Scientist: The target is a Streptomycetaceae protein of peptidase inhibitor family I36: MKKRLGQIVMTATAVAAFGLITAGPASAASSSCSSSGGTMCTSAAIASNSGHQVCFGGKHNALASWGRAELWDGDTGVMVGSIATNGYRWQQACTGGLYGQHYYLKGTGGFFYGEVWN

The starting antibody Fv, numbered sequentially along its heavy chain (HC) and light chain (LC), is: VH: QVQLVQSGAEVKKPGASVKVSCKASGYTFTDYPIHWVRQAPGQGLEWMGYIDTGNGEAKYNEKFKGKATMTSDTSASTAYMELSSLRSDDTAVYYCARDDIITPEPMVYWGQGTTVTVSS VL: DIVMTQSPSTLSASVGDRVTITCKASQSIGDYLAWYQQKPGKAPKLLISDASSLQSGVPSRFSGSGSGTEFTLTISSLQPDDFATYFCQQYSSSTLTFGQGTKLEIK

Colleague: Every structure and binding outcome here comes from computation, not from measurement.

Scientist: What happens with LC S53T/S94R, in CDR-L2 and CDR-L3?

Colleague: Computed binding goes down. LC Ser53 has no stable contact to lose, but LC Ser94 rests against the target's Trp66. The model cannot place the variant reliably. A long, charged arginine may fit poorly beside that tryptophan, though the swaps are not separated. The starting design remains the incumbent.

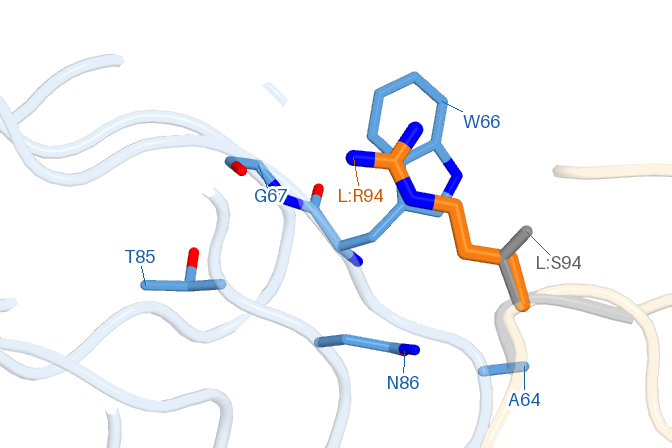
LC S94R is overlaid on the earlier pose near target Ala64, Trp66 and Asn86, with the old side chain gray, the new one orange and target residues blue. The close-ups each come from a single predicted structure, whose polar contacts are dashed; the text follows the consensus of the predictions, so the two can differ.

Scientist: What about HC I101Y in CDR-H3, with LC G30D in CDR-L1?

Colleague: This variant is more likely to bind, by the model, and becomes the incumbent. HC Tyr101 lies against the target's Asn61 and Tyr88, as the isoleucine does. LC Gly30 has no lasting partner, whereas aspartate forms a salt bridge with target Arg89.

Elsewhere, the HC Glu105 backbone gains a hydrogen bond to target Tyr88, and HC Lys59 meets target Ala64. HC Asn55 trades its bond to the target's Ser36 backbone for packing against Gly38. The charge pairing and the broader aromatic surface could each contribute.

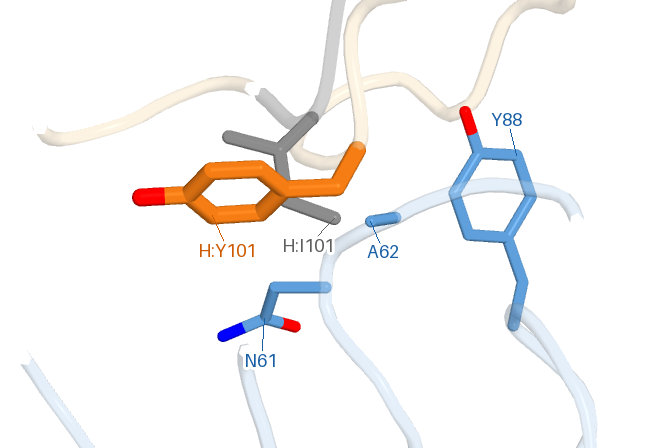
HC I101Y is shown with target Asn61, Ala62 and Tyr88.

Scientist: And LC Y32D, also in CDR-L1?

Colleague: It is predicted to boost binding, and it carries forward. The tyrosine leans on target Arg89, while the aspartate makes a salt bridge with it. LC Asp30 now packs against that arginine too, although HC Lys59 loses its contact with target Ala64. As a lone swap, this suggests that a negative charge suits Arg89 better than an aromatic ring does.

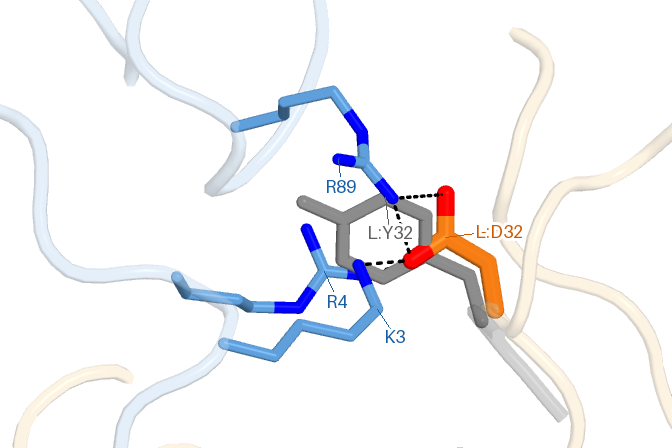
LC Y32D is shown with target Lys3, Arg4 and Arg89.

Scientist: How does HC Y101L fare together with LC S94R?

Colleague: Computed binding falls sharply, so the incumbent stays. There, HC Tyr101 contacts target Asn61 and Tyr88, and LC Ser94 contacts target Trp66. The variant has no trustworthy placement to compare. The arginine is suspect because it again accompanies a decline, but losing the aromatic ring may also matter.

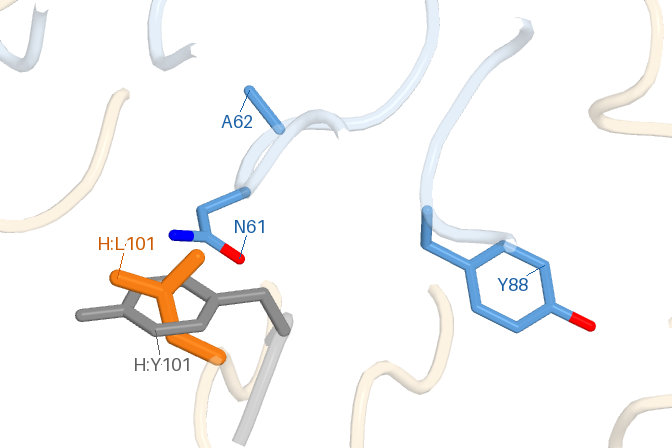
HC Y101L appears beside target Asn61, Ala62 and Tyr88.

Scientist: What comes of HC P33N/N55Y, in CDR-H1 and CDR-H2?

Colleague: By the model, that variant is far less likely to bind, and it is dropped. HC Pro33 sits against target Ala62 and Phe111, while HC Asn55 packs against target Gly38 and hydrogen-bonds to its backbone. The new contacts are too uncertain to describe. A polar amide may suit the nonpolar patch poorly, or tyrosine may be too bulky beside the target's glycine loop.

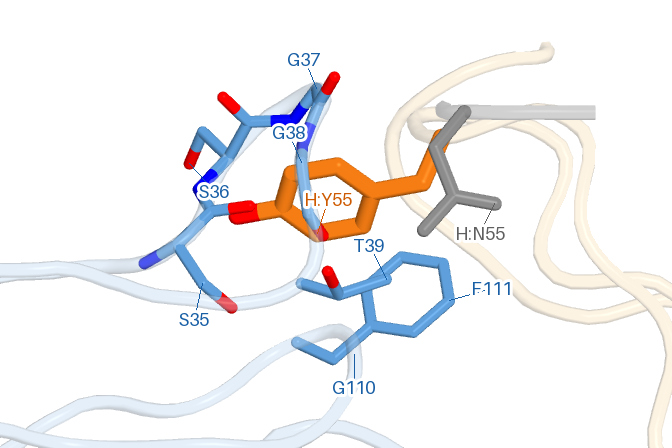
HC N55Y is laid onto the earlier pose near target Gly37, Gly38 and Phe111.

Scientist: What does HC Y50I do in CDR-H2?

Colleague: It is predicted to diminish binding greatly, so tyrosine stays. HC Tyr50 covers target Ala64 and Ser65 and hydrogen-bonds to the serine. Isoleucine, shorter and without a hydroxyl, keeps only the alanine contact.

The effects spread: HC Asn55 loses its bond to target Gly38, and target Tyr88 loses its bond to HC Asp99 and its packing with HC Tyr101. New contacts with target Gly37 and Leu63 apparently do not compensate. The tyrosine may help seat the whole antibody.

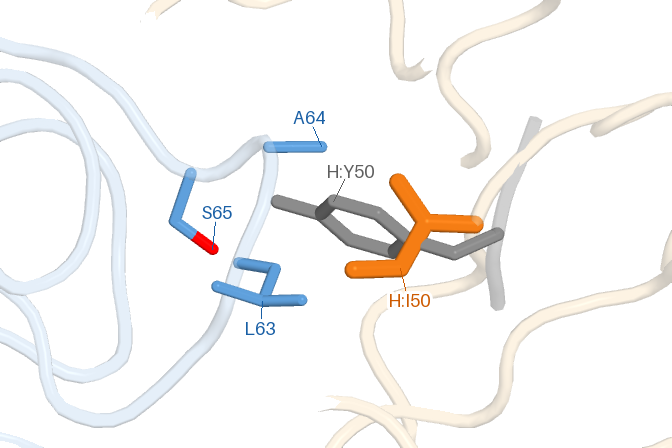
HC Y50I is drawn with target Leu63, Ala64 and Ser65.

Scientist: And HC D99F/E105L, both in CDR-H3?

Colleague: Computed binding drops steeply, and neither swap is kept. HC Asp99 packs against target Leu63 and Tyr88, hydrogen-bonding to the leucine's backbone and to the tyrosine. HC Glu105 bonds to that tyrosine through its own backbone. No dependable arrangement emerges for the variant. Phenylalanine cannot replace the aspartate's side-chain hydrogen bonds, which is a plausible cause, though the other swap could also disturb the loop.

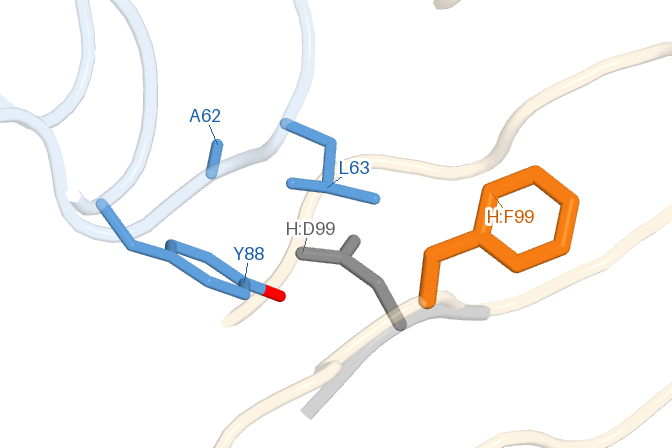
HC D99F is superimposed on the earlier pose beside target Ala62, Leu63 and Tyr88.

Scientist: What about HC Y32H, in CDR-H1?

Colleague: The model makes it less likely to bind, so the incumbent holds. Tyrosine and histidine both only graze target Phe111, and the contacts do not explain the decline.

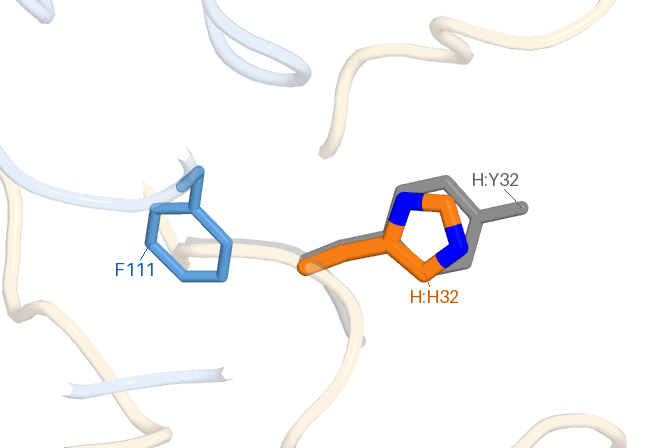
HC Y32H is shown near target Phe111.

Scientist: Suppose HC Y32R is combined with LC S94G?

Colleague: Predicted binding goes down a long way, and the pair is set aside. HC Arg32 replaces a glancing touch on target Phe111 with a hydrogen bond to the target's Asn61 backbone. LC Gly94 only brushes target Ala64 and Trp66, giving up the serine's packing against the tryptophan.

Although packing grows at target Gly37 and Leu63, target Tyr88 loses its contacts with HC Tyr101 and Glu105. The losses may outweigh the gains, but neither swap can be blamed alone.

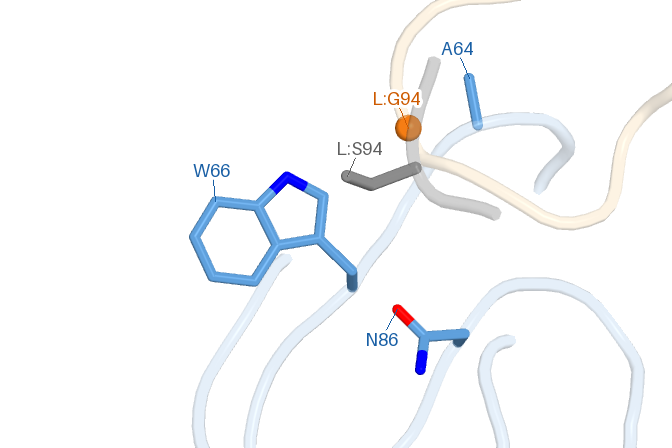
LC S94G appears with target Ala64, Trp66 and Asn86.

Scientist: How does LC D50Y/S53V do, in CDR-L2?

Colleague: Computed binding is essentially unchanged, and the incumbent remains. LC Asp50 skims target Met1, whereas the tyrosine rests against target Arg4. LC Val53 lightly touches target Met1 and Lys2, where serine has no consistent contact. These contacts near the target's N-terminus seem to bring little net benefit.

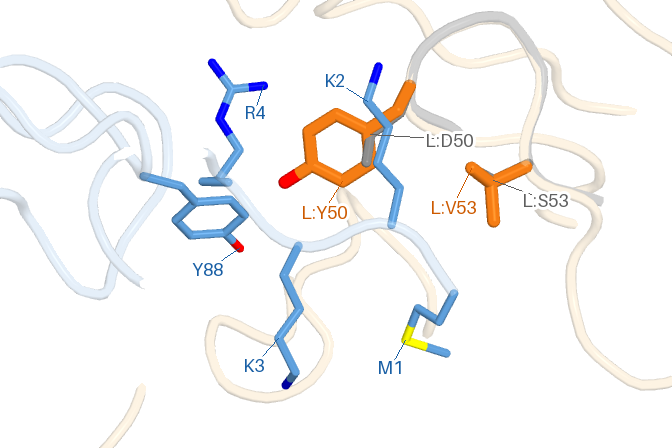
LC D50Y/S53V is drawn with target Met1, Lys2, Lys3, Arg4 and Tyr88.

Scientist: What happens with HC P33A in CDR-H1 and LC S92Q in CDR-L3?

Colleague: Computed binding goes up, making this the incumbent. HC Ala33 keeps the proline's contact with target Phe111 but not with Ala62. LC Gln92, like the serine, bonds through its backbone to target Asn86. The HC Tyr101 backbone gains a hydrogen bond to target Tyr88. Neither swapped residue gains a partner, so the benefit may come from a small adjustment of the loops, with the credit unresolved.

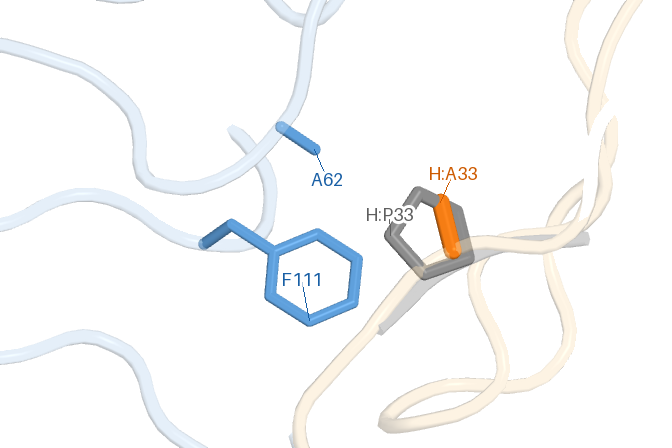
HC P33A is shown with target Ala62 and Phe111.

Scientist: And HC D52E in CDR-H2, with LC L96Q in CDR-L3?

Colleague: Together they are predicted to diminish binding severely, and neither carries forward. HC Asp52 lies against target Phe111, and LC Leu96 against target Leu63 and Ala64. The variant's position is uncertain. Glutamine would bring a polar group to a hydrophobic contact, and glutamate's extra length may be hard to accommodate.

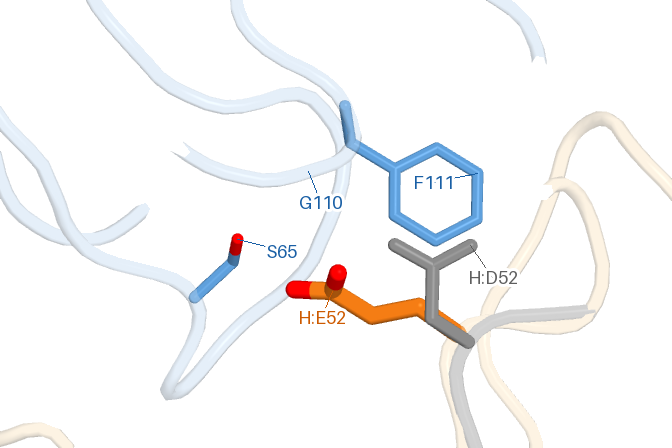
HC D52E is overlaid on the earlier pose near target Ser65, Gly110 and Phe111.

Scientist: What does HC P106L do in CDR-H3?

Colleague: It leaves the antibody much less likely to bind, by the model, so proline stays. HC Pro106 makes only faint contact with target Leu63, yet with leucine no convincing complex is found. Proline restricts the backbone, so it may hold CDR-H3 in shape, or leucine may simply need too much room.

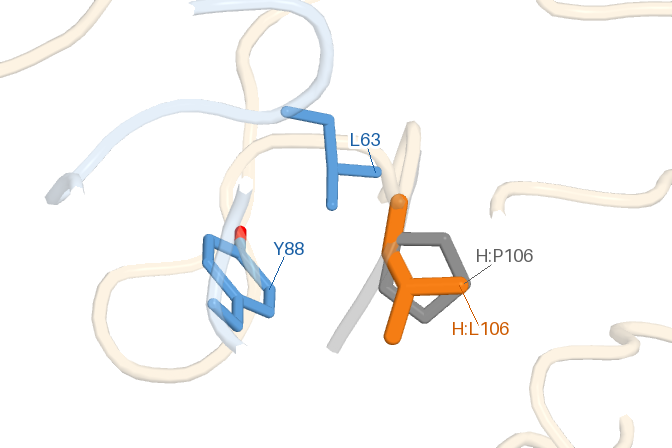
HC P106L is laid onto the earlier pose beside target Leu63 and Tyr88.

Scientist: What about HC K59W/E105Y, in CDR-H2 and CDR-H3?

Colleague: There is a large fall in computed binding, and the incumbent stands. HC Lys59 just reaches target Trp66, and the HC Glu105 backbone bonds to target Tyr88. Neither new ring can be placed with confidence. Tyrosine could in principle keep a backbone bond, so crowding or a changed loop shape is a possible cause, from either swap.

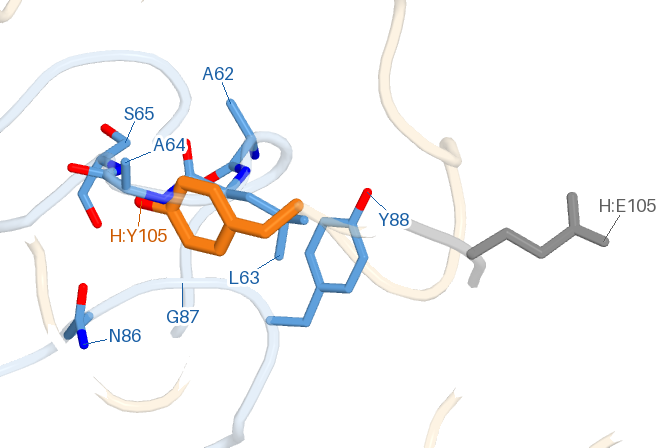
HC E105Y is superimposed on the earlier pose near target Leu63, Asn86 and Tyr88.

Scientist: Which design comes out best overall?

Colleague: The one carrying HC P33A/I101Y and LC G30D/Y32D/S92Q. By the model, it is far more likely to bind than the starting design, with moderate confidence in its interface. Its sequence is: VH: QVQLVQSGAEVKKPGASVKVSCKASGYTFTDYAIHWVRQAPGQGLEWMGYIDTGNGEAKYNEKFKGKATMTSDTSASTAYMELSSLRSDDTAVYYCARDDYITPEPMVYWGQGTTVTVSS VL: DIVMTQSPSTLSASVGDRVTITCKASQSIDDDLAWYQQKPGKAPKLLISDASSLQSGVPSRFSGSGSGTEFTLTISSLQPDDFATYFCQQYQSSTLTFGQGTKLEIK

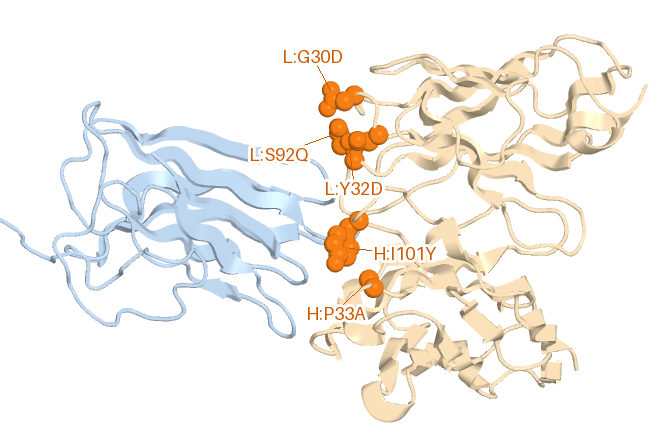
The whole final complex shows the target in pale blue and the binder in pale orange, with side chains that differ from the start as orange spheres.

Scientist: So what does this target want from a binder?

Colleague: The predictions favor acidic CDR-L1 side chains around target Arg89. LC Asp30, Asp31 and Asp32 all form salt bridges with it, and the evidence is cleanest for Asp32. At target Tyr88, they favor a CDR-H3 offering hydrogen bonds from HC Asp99 and the loop's backbone, plus packing from HC Tyr101 and Pro104.

Target Leu63 and Ala64 are enclosed by rings and nonpolar side chains: HC His35, Trp47 and Tyr50, and LC Tyr91 and Leu96. Compact residues serve elsewhere, with HC Ala33 and Asp52 at target Phe111, HC Asn55 at target Gly38, and LC Ser94 at target Trp66.

The clearest swaps to avoid are HC Y50I, P106L and Y32H, each of which lowers predicted binding alone, even where the original residue scarcely meets the target. Paired swaps argue more tentatively against arginine or glycine at LC 94, a polar side chain at LC 96, and bulky or hydrophobic replacements for HC Asn55, Asp99 and Glu105.